User: The target is pyridoxal kinase from Gammaproteobacteria.

Target sequence: MSRRAWSHFFVDDAIQLADMMGPNLYELGVLTGRQLRSFDEVVEAARQLVSWGVKKVLVKHLGDCSRDKQAFEMLLVTPEQTLHIARPLYTFAKMPVGVGDLICSVMLASLLNGYEDKQALERTTSVVDAVMRLTKEHDSYELRLIDARHQIMDPQVRYQATVI

Starting nanobody, numbered sequentially: QVQLQESGGGLVQAGGSLRLSCAASGNPYDLRLMGWYRQAPGKEREFVAAINIDGRTGYADSVKGRFTISRDNAKNTVYLQMNSLKPEDTAVYYCASILRGYWGQGTQVTVSS

The two are predicted to dock like this:
């Protein structure tokens, strides 16, 4: 009998279509058998998953392993490159539910629409930033997806990914 | 739904060998990347070995050269050959579908000195 070892937020069908894993920091550590205490250790763990045959690894939030503790940072790792991106970190009295799902959904949609990895990551980051900003402005515990619908459908790219 | 059943654990003297098996079933895509993890008493679960559908493998440093992961894709079975066993290899060993994040029930391996 099998049991789930980590979050249900891997979008299983979507992951199959894009050959992408979207672990958070805890999941990445469990999957690779590593204690992740620094930015470099996160990069190495994500690259290890790729070396095992995973085609894309999106690390959805570097948290305490971020280069900038005031930023929300992500990595997208493939056999060809490692991309890093950062946006402002927003703080909430209660963290809104579904941020990880939003990240994966926008990233997957961008890839399936034919955007290359760098562009897809930049679009995803900009969409999520717009949603989080509006959610913060409304002092809401729920993601303000309807209020952000135009930014979701036609994002203004505001953040650039870098190859590292 | 992934189903994973481990077998082959037991008691063995240091220096001995065991072969673990994992019978897997489920969506073929979910079985493409399989692995073994272990958990010793009082410790966190740790990675042991992984194998993808194409036969590429990865190992934890603590088991390199002693353990070999393999798979039989026709039978959907993953194996872990454990040689030169040490008391510190004592743990419950779990088969995993890495892409889906599922584990089996585990099989106990005990290595006596």
């Amino acid at each position: 009998m099998s049991r789930r070892a980590w979050s249900h937020f891997f979008v299983d069908d979507a992951i199959q279509l894009a050959d992408m894993m979207g672990p958070n920091l805890y999941e990445l550590g469990v999957l690779t058998g590593r204690q992740l205490r620094s930015f470099d250790e996160v990069v190495e763990a994500a690259r290890q998953l790729v070396s095992w045959g995973v085609k894309k690894v999106l690390v959805k939030h570097l948290g305490d392993c971020s280069r900038d503790k005031q930023a929300f940072e992500m990595l997208l790792v493939t056999p060809e490159q490692t991309l890093h991106i950062a946006r402002p970190l927003y703080t909430f009295a209660k963290m809104p539910v579904g941020v990880g799902d939003l990240i994966c959904s926008v990233m997957l949609a961008s890839l399936l629409n034919g955007y290359e990895d760098k562009q897809a990551l930049e679009r995803t980051t900009s969409v999520v930033d717009a949603v989080m900003r509006l959610t913060k402005e409304h002092d809401s515990y729920e993601l303000r997806l309807i209020d952000a619908r135009h930014q979701i459908m036609d994002p203004q790219v505001r953040y650039q990914a870098t190859v590292i | 739904q992934v189903q994973l059943q481990e077998s082959g654990g037991g008691l063995v003297q240091a220096g001995g060998s065991l072969r673990l098996s994992c019978a897997a079933s489920g969506n073929p895509y979910d079985l493409r990347l399989m692995g073994w993890y272990r958990q010793a008493p009082g410790k966190e679960r740790e990675f042991v070995a992984a194998i993808n559908i194409d036969g590429r493998t990865g190992y934890a440093d603590s088991v390199k050269g002693r353990f070999t992961i393999s798979r039989d894709n026709a039978k959907n079975t993953v194996y872990l050959q454990m040689n030169s066993l040490k008391p510190e290899d004592t743990a419950v060993y779990y088969c995993a579908s890495i892409l889906r994040g599922y584990w089996g029930q585990g099989t106990q391996v005990t290595v006596s000195s």

All structures and effects described here are computed predictions, not measurements.

The first step is D30P+L99D. In the nanobody, D30 in CDR1 grazes target Q16, and L99 in CDR3 rests on target M21. Is binding increased, decreased or unchanged?

Expert: Predicted to be essentially unchanged, so the starting design remains the reference. The pose shifts and binder Y102 leaves target R4. P30 makes no stable contact, while D99 still lies against M21, suggesting that this contact does not require leucine.

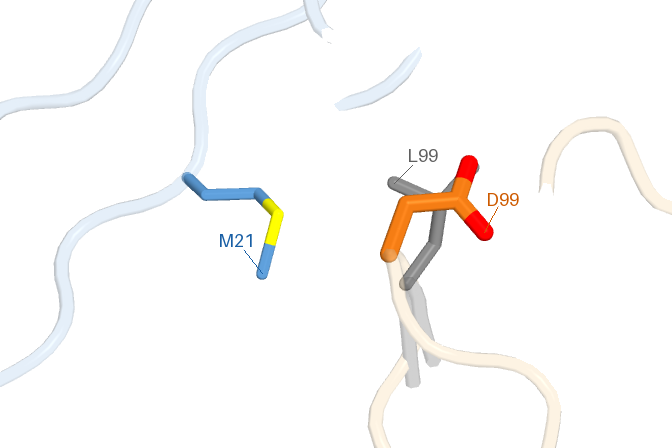
L99D beside target M21, with the old side chain gray, the new one orange and target residues blue. Only one of the repeated predictions is pictured each time, with dashes for its possible hydrogen bonds; the text counts only contacts that most of the models share.

User: Binder Y29 lies against target Q16 and hydrogen-bonds to D19, while binder R100 forms a salt bridge with target D12. Is Y29I+R100L an upgrade?

Expert: No, it's a predicted downgrade, with no reliable docking. Neither new side chain can hydrogen-bond, which may matter on this polar patch, but their effects cannot be separated.

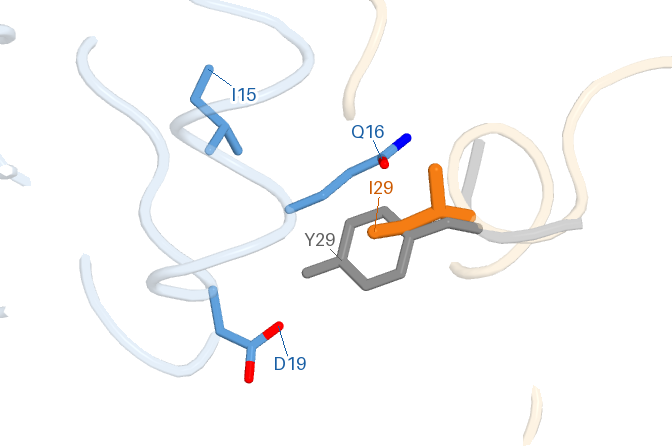
Y29I overlaid on the reference pose, near target I15, Q16 and D19.

User: Y102 in CDR3 packs against target R3 and R4. Briefly, what is the expected effect of Y102Q?

Expert: It is expected to diminish binding, and the pose becomes uncertain. Glutamine may be a poor substitute for a flat ring against arginines, or the ring may support the loop itself.

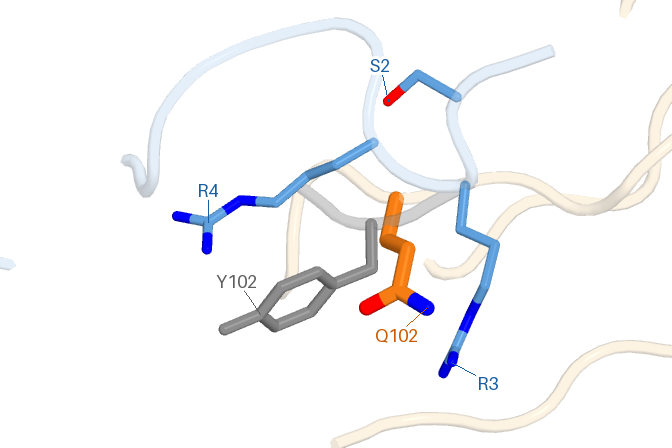
Y102Q near target S2, R3 and R4.

User: In CDR2, R56 brushes target V50 through G53, and G58 hardly reaches target W52. What's the binding outcome of R56F+G58D?

Expert: A large predicted improvement, making this the new reference. F56 and D58 both pack against target W52, and D58 also hydrogen-bonds to it. The pose shifts, bringing binder I98 onto the same tryptophan. Enclosing its large ring more fully probably explains the pair's gain.

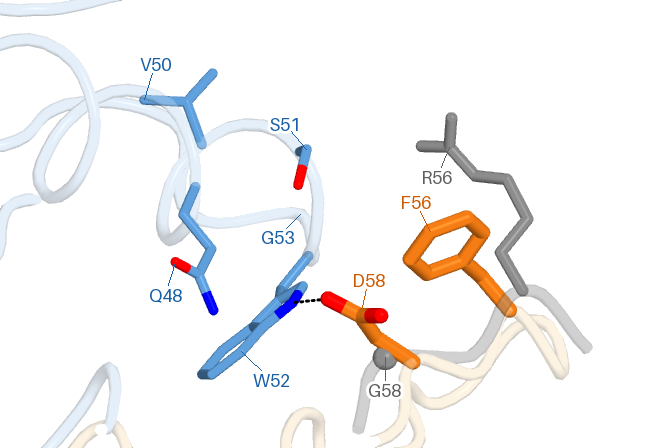
R56F+G58D with target Q48, V50, S51, W52 and G53.

User: L33 in CDR1 also sits against target W52. Does L33Y increase binding, decrease it or leave it unchanged?

Expert: Predicted binding decreases sharply, and no dependable pose emerges. Tyrosine may be too bulky for this space beside the tryptophan.

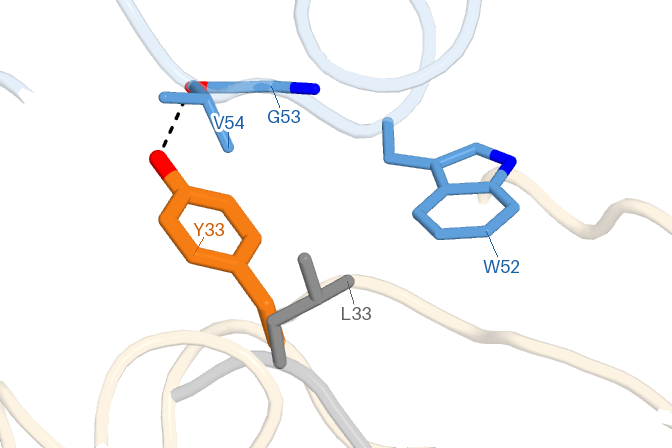
L33Y near target W52, G53 and V54.

User: Is L33D+L99Y an upgrade over the reference? These leucines contact target W52 and M21, respectively.

Expert: No, it's a large predicted downgrade, without a trustworthy pose. Burying a charge beside W52 is plausibly costly, though Y99 could contribute too.

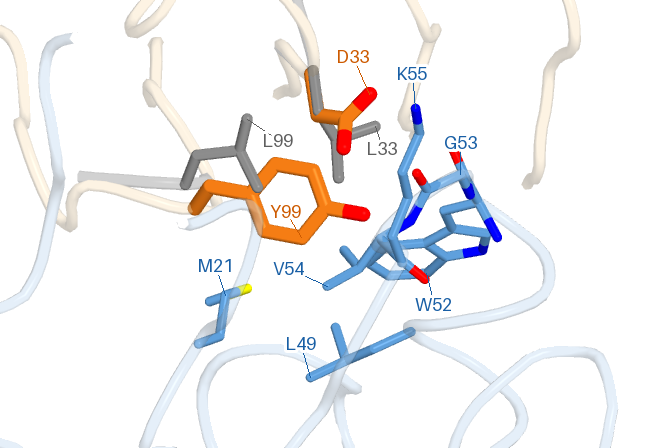
L33D+L99Y overlaid on the reference pose, with target M21, L49 and W52 through K55.

User: Binder F56 leans on target W52. What should I expect from F56Q?

Expert: It is expected to diminish binding greatly. Q56 loses W52 and only skims target S51. This single mutation shows that position 56 matters in the predictions, probably by laying a nonpolar surface against the tryptophan.

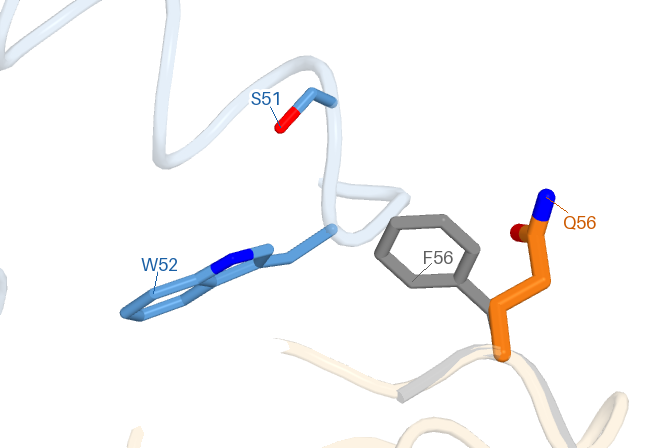
F56Q beside target S51 and W52.

User: Binder F56 and D58 both pack on target W52, with D58 adding a hydrogen bond. What's the outcome of F56T+D58S?

Expert: A large reduction in predicted binding, with the docking unresolved. Both replacements are small and polar, and likely leave W52 less covered.

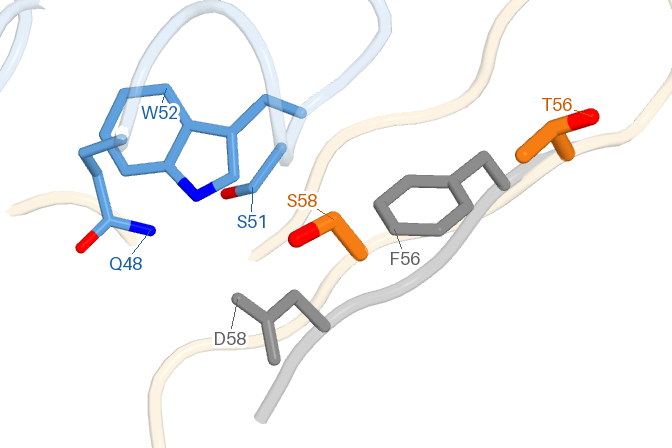
F56T+D58S near target Q48, S51 and W52.

User: Binder D30 has no consistent target contact in the reference. How would you classify the effect of D30Y on binding?

Expert: Increased, according to the prediction, and this becomes the reference. Y30 packs against target I15 and Q16 and hydrogen-bonds to Q16. Neighboring binder Y29 gains packing and a backbone hydrogen bond with I15. Tyrosine's reach and mix of ring and hydroxyl appear to suit this partly polar helix.

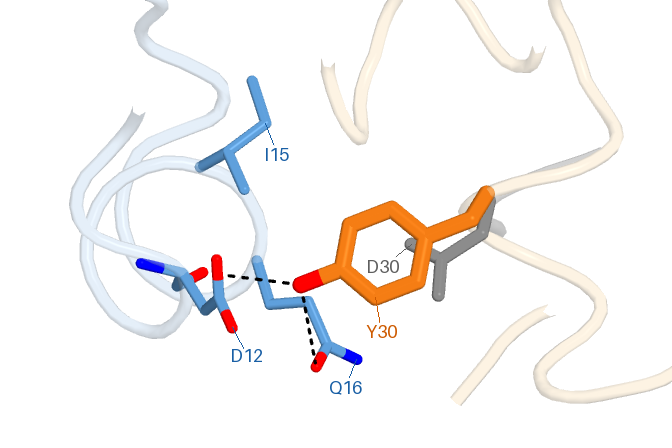
D30Y with target D12, I15 and Q16, the earlier binder overlaid on the new pose.

User: Binder R100 now hydrogen-bonds to target H8 as well as pairing with D12. Binder G101 only skirts target W6 through F10. Is R100F+G101F an upgrade?

Expert: No, it's a steep predicted downgrade, and the complex cannot be placed reliably. Two adjacent rings may crowd the loop while removing the arginine's polar contacts, but neither mutation can be blamed alone.

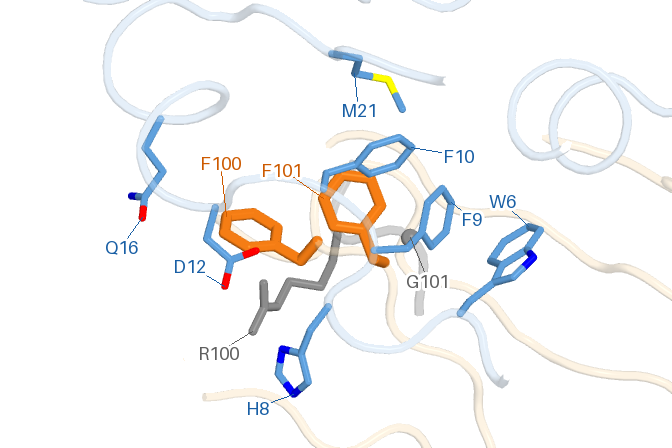
R100F+G101F overlaid on the reference pose, with target residues including H8, F9, F10 and D12.

User: Binder L99 touches target I15 and M21, while G101 makes only glancing contact. In short, what is expected of L99M+G101Y?

Expert: It is expected to enhance binding, and both mutations join the reference. M99 stays on M21, while Y101 lies against target E27 and L31. The pose shifts, so binder I98 and W103 gain L31, W103 leaves target W6, and Y29 loses its contacts with I15. Fuller burial of L31 probably outweighs those losses, although the credit belongs to the pair.

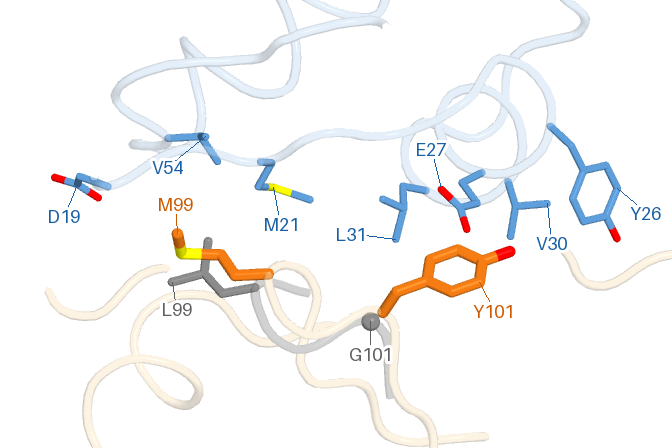
L99M+G101Y with target residues including M21, E27 and L31.

User: Binder Y101 covers target E27 and L31. What's the binding outcome of Y101W?

Expert: No meaningful shift is predicted, so tyrosine stays. W101 keeps both contacts and adds target Y26 and V30, but binder W103 loses L31. The larger ring seems to trade one contact for others.

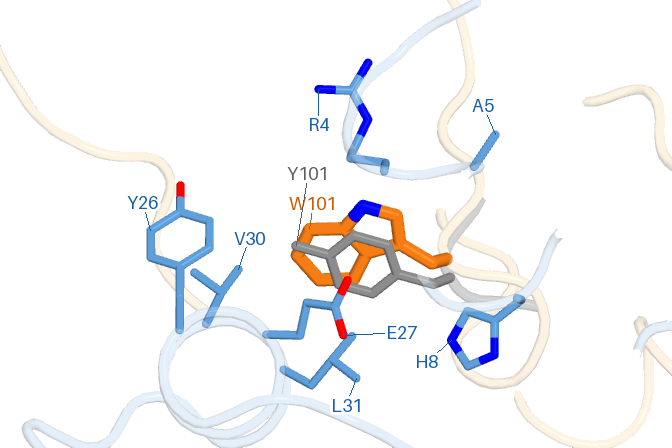
Y101W with target residues including Y26, E27, V30 and L31.

User: N27 in CDR1 hydrogen-bonds to target Q16, and binder F56 rests on target W52. Does N27D+F56L increase binding, decrease it or leave it unchanged?

Expert: Predicted binding is about unchanged, and the reference stands. D27 keeps the hydrogen bond, and L56 keeps the packing. Considered alongside F56Q, this suggests that position 56 needs hydrophobic bulk more than an aromatic ring.

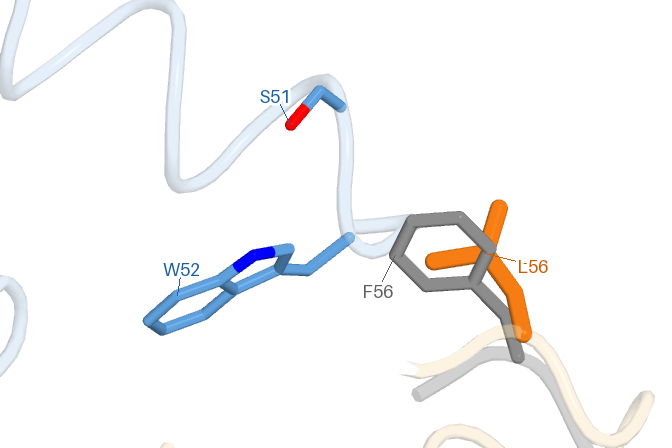
F56L beside target S51 and W52.

User: Binder L33 and D58 both contact target W52, D58 with a hydrogen bond. Is L33F+D58N an upgrade?

Expert: No, it's a large predicted downgrade. F33 touches W52 and V54, and N58 retains both packing and hydrogen bond. However, binder F56 loses W52 and framework F47 loses target T32. As with L33Y, a ring at 33 may be too large, here pushing other contacts apart, though losing the charge at 58 could also matter.

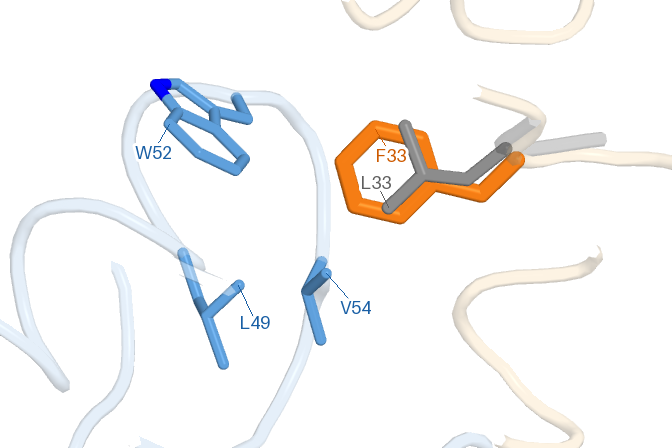
L33F near target L49, W52 and V54.

User: Binder L33 lies against target W52. Binder R100 packs on target H8 and D12, hydrogen-bonding to the first and salt-bridging to the second. What is the expected effect of L33I+R100N?

Expert: It is expected to have little effect, so neither mutation is kept. I33 contacts W52, G53 and V54, while N100 finds no lasting partner. Binder R32 gains a salt bridge with target D19, and D58 a hydrogen bond with target Q48. These may offset the lost arginine contacts, which therefore do not look indispensable.

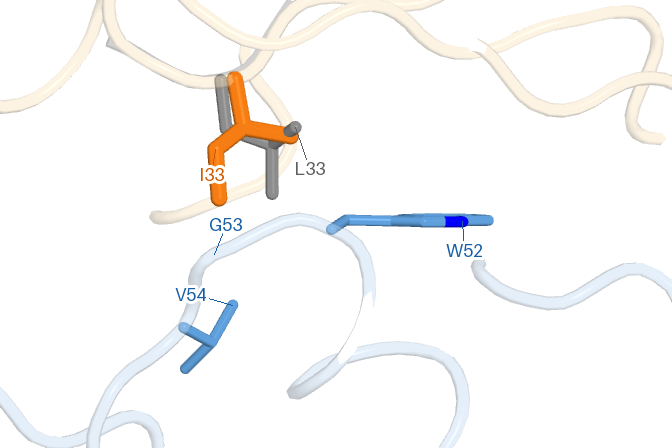
L33I near target W52, G53 and V54.

User: Which design is best overall, and what does this target want from a binder?

Expert: The best carries D30Y+R56F+G58D+L99M+G101Y. It has a confidently modelled interface and is predicted to bind far better than the start.

Final sequence: QVQLQESGGGLVQAGGSLRLSCAASGNPYYLRLMGWYRQAPGKEREFVAAINIDGFTDYADSVKGRFTISRDNAKNTVYLQMNSLKPEDTAVYYCASIMRYYWGQGTQVTVSS

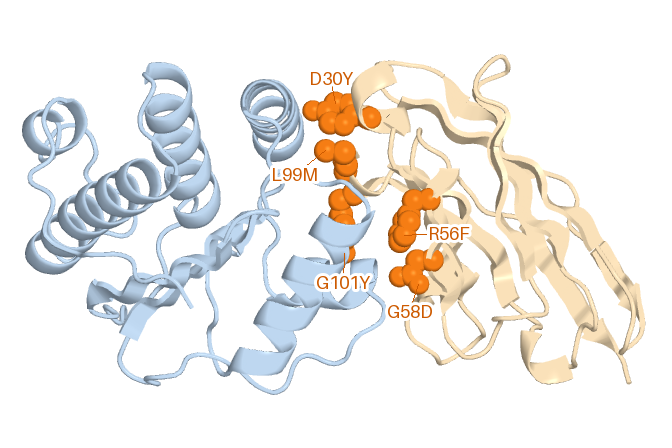
The final complex, with the target pale blue, the binder pale orange and changed side chains as orange spheres.

Above all, the predictions favor enclosing target W52. Binder L33, F47, A50, F56, D58 and I98 pack around it, while D58 and binder N52 hydrogen-bond to it, the latter through the target's backbone. Position 33 appears to suit leucine or isoleucine, and 56 phenylalanine or leucine.

Target L31 anchors a second patch, covered by binder Y37, I98, Y101 and W103. Tyrosine and tryptophan serve about equally at 101, and nearby M99 rests on target M21.

Along the target's more polar stretch from H8 to D19, the predictions favor hydrogen-bonding side chains. Binder N27 bonds to Q16, Y29 to D19, and Y30, in the final pose, to the backbone of D12. Binder R100 engages H8 and D12, although its loss can apparently be offset.

The predictions argue against rings at 33, polar residues at 56 and glutamine at 102. Aspartate at 33 and nonpolar replacements at 29 or 100 are also suspect, though these appear only in paired mutations.